Scientist: What surface does this nanobody cover on its target, an ABM domain-containing protein from Pseudomonadota? Here is what we start from.

Target: MILRLWRGRIRTADRQAYADYIGETGGADYRSTPGNLGFQMLFRDLGDGRSEVTTLSWWRTLEDITAFAGADIALARYYPEDDRFLLDRPREVEHHEVSADSLFSPPSPARRDDQRSGAT

Starting nanobody: QVQLQESGGGLVQAGGSLRLSCAASGRTSIVGAMGWFRQAPGKEREFVATIDLSDGSTYYTDSVKGRFTISRDNAKNTVYLQMNSLKPDDTAVYYCAARASAFNLRMTAAQVNYWGQGTQVTVSS

Predicted starting complex, target first:
Amino acid sequence: MILRLWRGRIRTADRQAYADYIGETGGADYRSTPGNLGFQMLFRDLGDGRSEVTTLSWWRTLEDITAFAGADIALARYYPEDDRFLLDRPREVEHHEVSADSLFSPPSPARRDDQRSGAT
Amino acid sequence: QVQLQESGGGLVQAGGSLRLSCAASGRTSIVGAMGWFRQAPGKEREFVATIDLSDGSTYYTDSVKGRFTISRDNAKNTVYLQMNSLKPDDTAVYYCAARASAFNLRMTAAQVNYWGQGTQVTVSS
Repeated sequence: MILRLWRGRIRTADRQAYADYIGETGGADYRSTPGNLGFQMLFRDLGDGRSEVTTLSWWRTLEDITAFAGADIALARYYPEDDRFLLDRPREVEHHEVSADSLFSPPSPARRDDQRSGAT
Repeated sequence: QVQLQESGGGLVQAGGSLRLSCAASGRTSIVGAMGWFRQAPGKEREFVATIDLSDGSTYYTDSVKGRFTISRDNAKNTVYLQMNSLKPDDTAVYYCAARASAFNLRMTAAQVNYWGQGTQVTVSS
């Protein structure tokens, strides 16, 4: 499992508008791309009217990311109106091999075994 | 949230030309790429062409390279497919397709976020 990590900065006042925009663009793309396991968008207030934005996306393999990001998966990818929000444009993203995980493979609770935990 | 309207289909003789148009409306700010698929009777939808709406980069399926040209008019939220040297095998319903990203222009049907209703193109011998 691979984590693709992007990080950038926005004005704090734009948090909700940016989250809505990315939900309609990147969220749609992640859901339609085979091998994507999920995504999260994180905000951290920097205290100076800016917020740091981190996007995390989880993938089965590096190769599966090419259907999303194209052949050069190290490049950061930007949606049509990102420039209205972003205070910077990082050129590259990070890819991390996930070696320990309890988020996508939680401990199985003892219950009806074939069941579901209904926990998804 | 995005609606696509095709036009320009019809009947044409082999060797002739047609120009298809697709106008996008609604929340077009979430669309990064537009393109065309086609479906011949009894076959699956197949990819034809894509254009990146920001930089104009294009990608074509092999069977249409050199004969078809995709282009855009961003002021009108419209893409065009100029189809030249038409063959009977080009007979199909042509569907406009839109996607949030242009990061990979080789678009599969599963990656299409919005479809048009289709326009018939018939190429007679």

Colleague: It covers a patch of helices and loops that mixes acidic side chains with aromatic ones, reaching it through CDR1 and CDR3. All the structures and outcomes here are computed by a prediction model, so real binding may differ. Numbering runs sequentially along each chain, without an antibody scheme.

Scientist: What happens with R to Y at position 99, in CDR3?

Colleague: That design is predicted to bind much more weakly. The binder's R99 forms a salt bridge with the target's D29, and with tyrosine the model finds no convincing placement for the nanobody. A neutral ring cannot supply the positive charge, which is probably what that acidic spot needs.

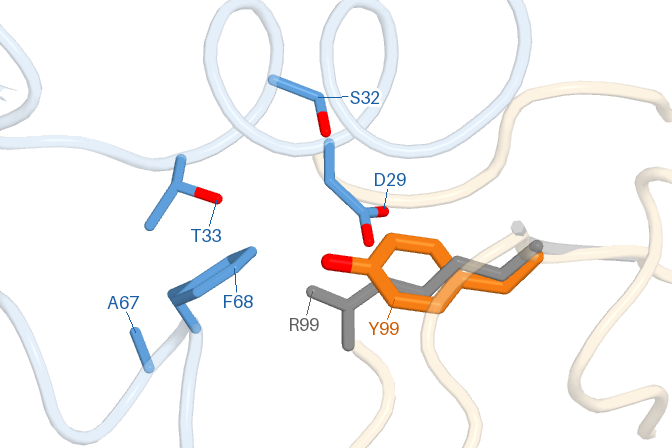
R to Y at binder position 99, overlaid on the parent's pose near target D29, S32, T33, A67 and F68, with the old side chain gray, the new one orange and target residues blue. Each close-up shows one of several predicted models, with close polar atoms joined by dashes; some don't hold up in repeat predictions, and the text doesn't count them.

Scientist: And A to E at position 110, also in CDR3?

Colleague: Predicted binding is about the same. Alanine only grazes the target's S32, and glutamate brushes S32 and P34. The new charge seems to sit at the rim with no real partner. The parent sequence stays as it is.

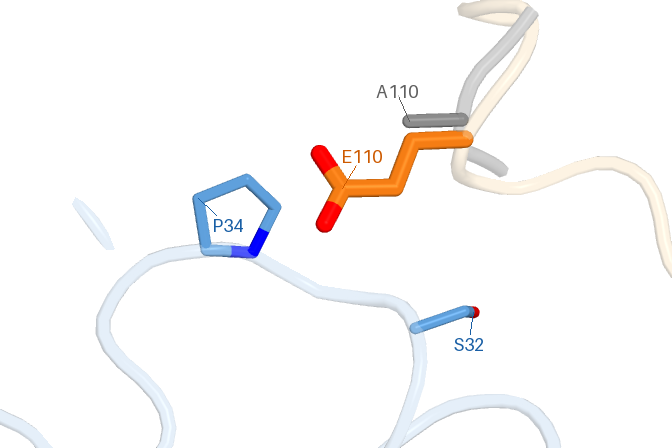
A to E at binder position 110, beside target S32 and P34.

Scientist: What about I to V at position 30, in CDR1?

Colleague: It is neither a better nor a poorer predicted binder. Isoleucine rests against the target's Y21, whereas the shorter valine lies against E24 and T25. The hydrogen bond from the binder's S101 to the target's D29 also disappears. The rearrangement brings no net gain, so I30 stays.

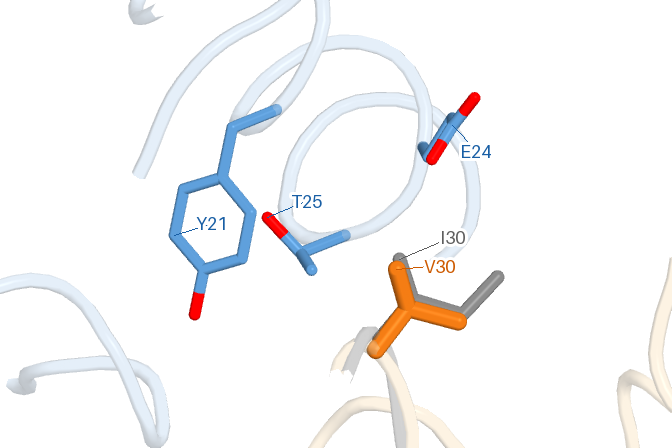
I to V at binder position 30, with target Y21, E24 and T25.

Scientist: Back in CDR3, how does N to L at position 104 fare?

Colleague: It makes a poorer predicted binder. N104 hydrogen-bonds to the backbone of the target's T66, and the leucine design has no reliable pose. Leucine is similar in size, but its side chain cannot hydrogen-bond, which may explain the loss.

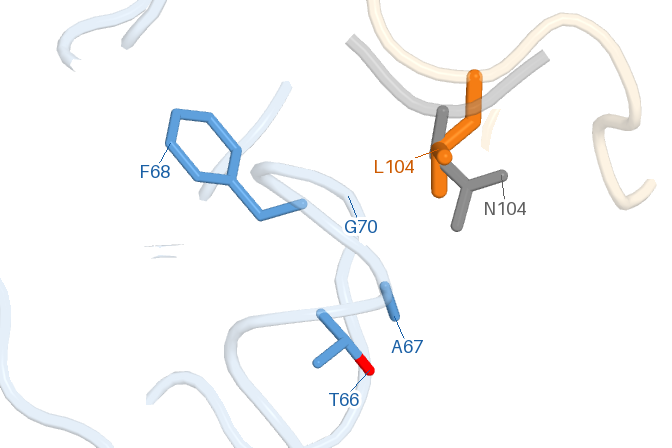
N to L at binder position 104, near target T66, A67, F68 and G70.

Scientist: Then N to R at the same position?

Colleague: This one is predicted to bind far more weakly than the parent sequence, and its placement is also uncertain. Arginine can donate hydrogen bonds, but it is long and charged. Together, these swaps suggest that reaching the T66 backbone takes a compact polar group like asparagine's amide.

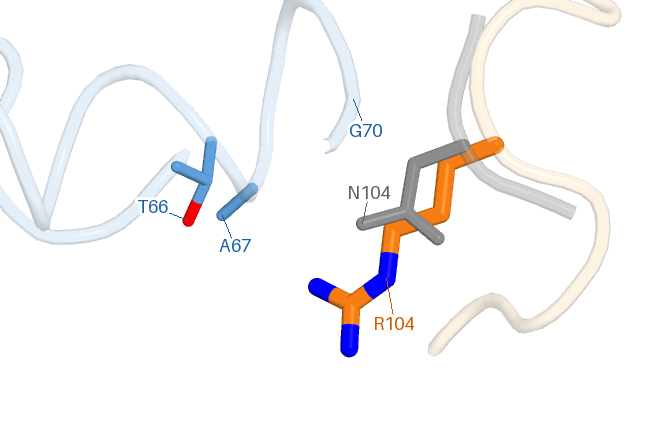
N to R at binder position 104, near target T66, A67 and G70.

Scientist: What does N to S at position 113, in CDR3, do?

Colleague: The design is predicted to bind more tightly. Asparagine makes only glancing contact with the target's A28, D29 and S32, and serine just skims A28. The binder's S101 also loses its hydrogen bond to D29, so the contacts don't explain the gain. S113 goes into the parent sequence.

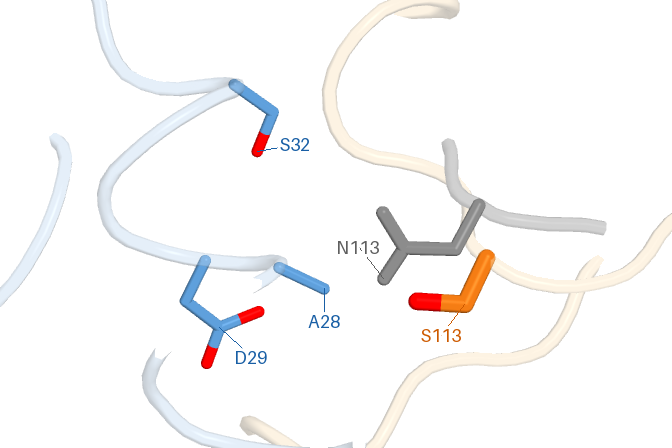
N to S at binder position 113, with target A28, D29 and S32.

Scientist: From that parent, what about S to D at position 29 of the binder, in CDR1?

Colleague: It is a much poorer predicted binder. Here the binder's S29 lies against the target's E81 and hydrogen-bonds to it. With aspartate, the model cannot settle on a binding arrangement. Replacing a hydroxyl donor with a negative charge beside a glutamate would probably cause repulsion.

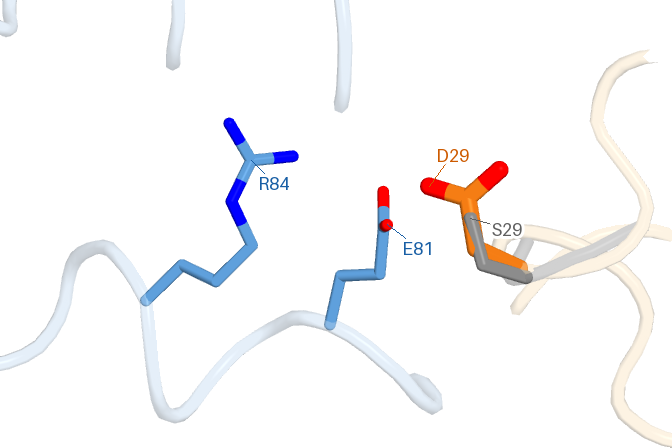
S to D at binder position 29, overlaid on the parent's pose near target E81 and R84.

Scientist: And F to V at position 103, in CDR3?

Colleague: Far weaker binding is predicted. F103 nestles among the target's F68, A69, R77, Y78 and Y79, and the valine design cannot be placed with confidence. Valine is hydrophobic too, but presumably too small to fill that aromatic-rich site.

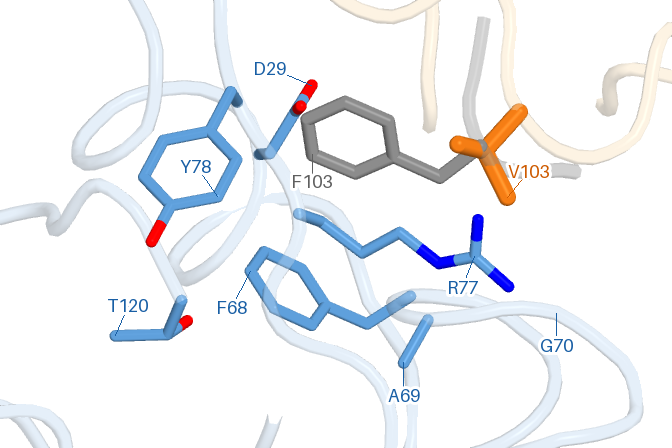
F to V at binder position 103, with target residues including F68, A69, R77 and Y78.

Scientist: How about A to Y at position 100, in the same loop?

Colleague: That gives a better predicted binder. Alanine touches the target's T25 and Y79, and tyrosine keeps those while extending to E24 and A28. The neighboring binder residue, S101, also regains its hydrogen bond to D29 and its contact with Y79. The ring probably helps by covering helix surface that a methyl group leaves open. The parent sequence now carries Y100 and S113.

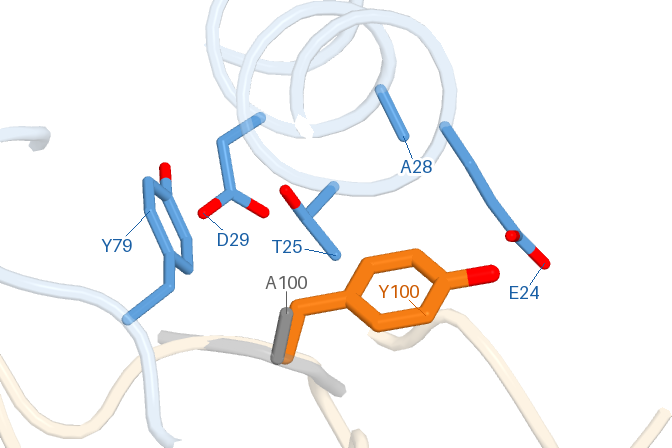
A to Y at binder position 100, with target E24, T25, A28, D29 and Y79.

Scientist: With Y100 in place, what does S to D at binder position 29 do?

Colleague: Again the design is predicted to bind much more weakly. This time there is a pose to inspect: aspartate still lies against the target's E81, but serine's hydrogen bond is gone and the negative charges sit close together. That supports repulsion as the explanation.

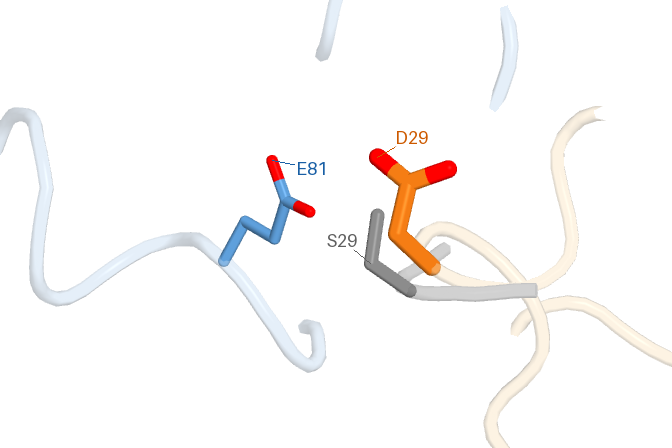
S to D at binder position 29, next to target E81.

Scientist: What about S to G at position 101, in CDR3?

Colleague: It is predicted to bind more tightly. Serine hydrogen-bonds to the target's D29 and touches Y79. Glycine gives up the Y79 contact and bonds to D29 through its backbone. Having no side chain may let the loop sit more comfortably against the target. G101 joins the parent sequence.

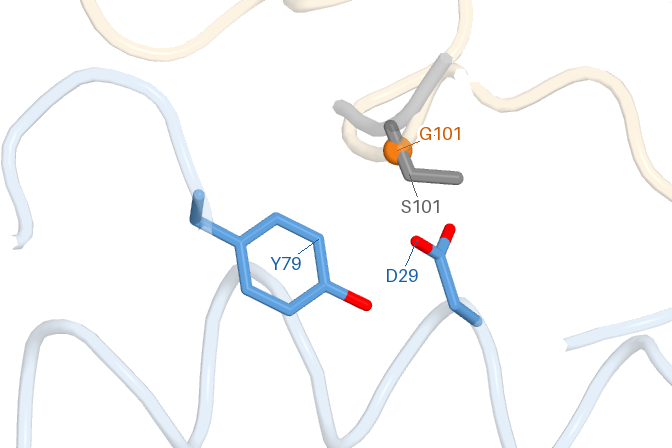
S to G at binder position 101, with target D29 and Y79.

Scientist: And F to I at position 103?

Colleague: The result is a far poorer predicted binder. Phenylalanine's contacts with the target's F68, A69 and R77 through Y79 give way to an uncertain pose. Isoleucine is larger than valine, yet both branch close to the backbone and lack a ring. I infer that the site wants the reach and flat face of an aromatic side chain.

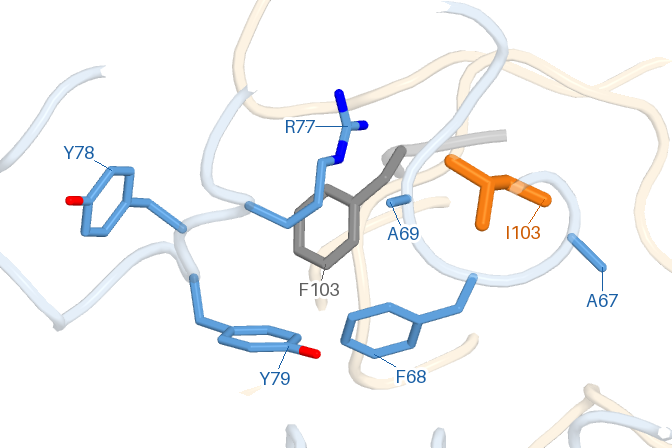
F to I at binder position 103, among target A67, F68, A69, R77, Y78 and Y79.

Scientist: In CDR1, what comes of V to S at position 31?

Colleague: That design is predicted to bind much more weakly, and no dependable pose emerges. V31 makes only a faint contact with the target's P80, too little to explain so large a loss. A hydrophobic side chain here might support the shape of the binder's own loop.

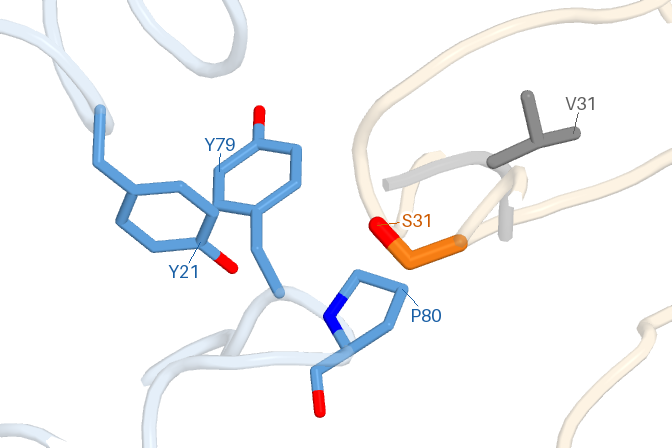
V to S at binder position 31, overlaid on the parent's pose near target Y21, Y79 and P80.

Scientist: And V to I there?

Colleague: Predicted binding is essentially unchanged. Isoleucine grazes the target's P80 as valine does, and a new backbone-to-backbone hydrogen bond between the binder's F103 and the target's G70 brings no clear benefit. This fits the idea that position 31 needs hydrophobic character. The parent sequence keeps V31.

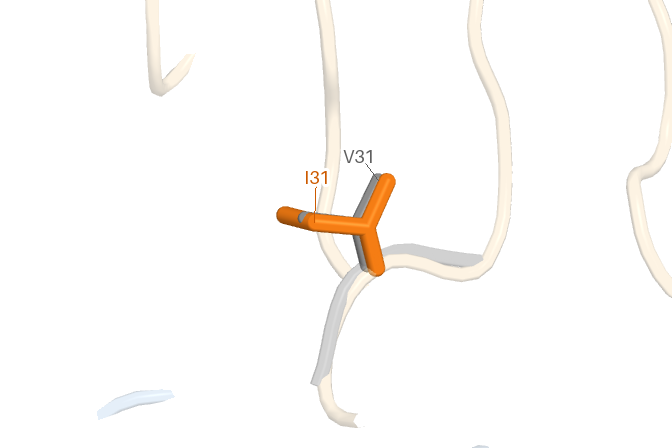
V to I at binder position 31, with no target residue close enough to be drawn.

Scientist: What about G to L at position 101?

Colleague: It is a much poorer predicted binder. Glycine offers its backbone to the target's D29, while the leucine design has no trustworthy placement. With glycine ahead of serine and leucine far behind glycine, there seems to be little room for a side chain here.

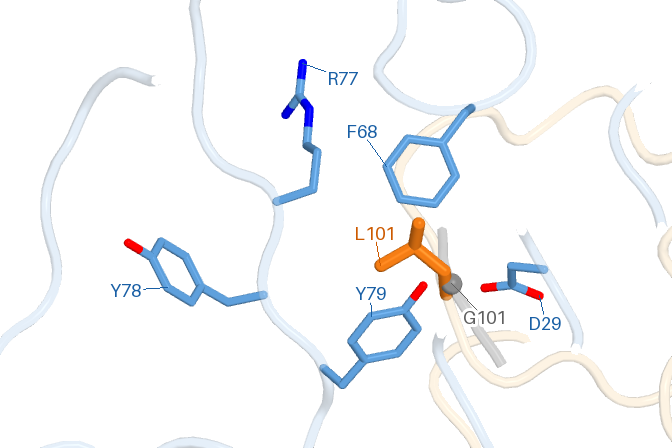
G to L at binder position 101, near target D29, F68, R77, Y78 and Y79.

Scientist: Which design comes out best overall?

Colleague: The one combining A to Y at position 100, S to G at position 101 and N to S at position 113, all in CDR3. It is predicted to bind far more tightly than the starting nanobody, and its modelled interface is confident.

Final nanobody: QVQLQESGGGLVQAGGSLRLSCAASGRTSIVGAMGWFRQAPGKEREFVATIDLSDGSTYYTDSVKGRFTISRDNAKNTVYLQMNSLKPDDTAVYYCAARYGAFNLRMTAAQVSYWGQGTQVTVSS

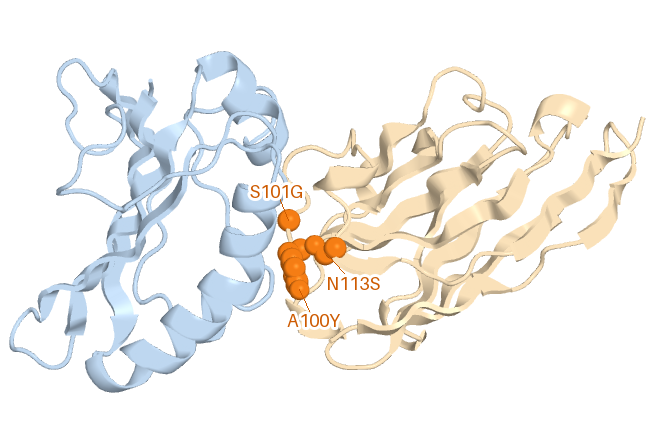
The whole final complex, with the target pale blue, the binder pale orange and the side chains that differ from the start as orange spheres.

Scientist: So what does this target want from a binder?

Colleague: The predictions favor aromatic side chains in CDR3: F103 in the site around the target's F68, Y78 and Y79, and Y100 across E24, T25, A28 and Y79. The target's D29 is best met by a positive charge at binder position 99 and glycine's backbone at 101. The compact amide of N104 suits the target's T66 backbone, and serine is preferred to asparagine at 113, for unclear reasons.

In CDR1, they favor a neutral hydrogen-bond donor at 29, facing the target's E81, and a hydrophobic residue at 31. The binder's R27 forms salt bridges with the target's E24 and E81, though it sits near the like-charged R84, and the binder's Q111 bonds to the target's A67 backbone. No swap tests either position.

The changes to avoid, by these predictions, are a negative charge at binder position 29, a small polar residue at 31, losing the charge at 99, bulk at 101, a branched aliphatic residue at 103, and a hydrophobic or long charged side chain at 104.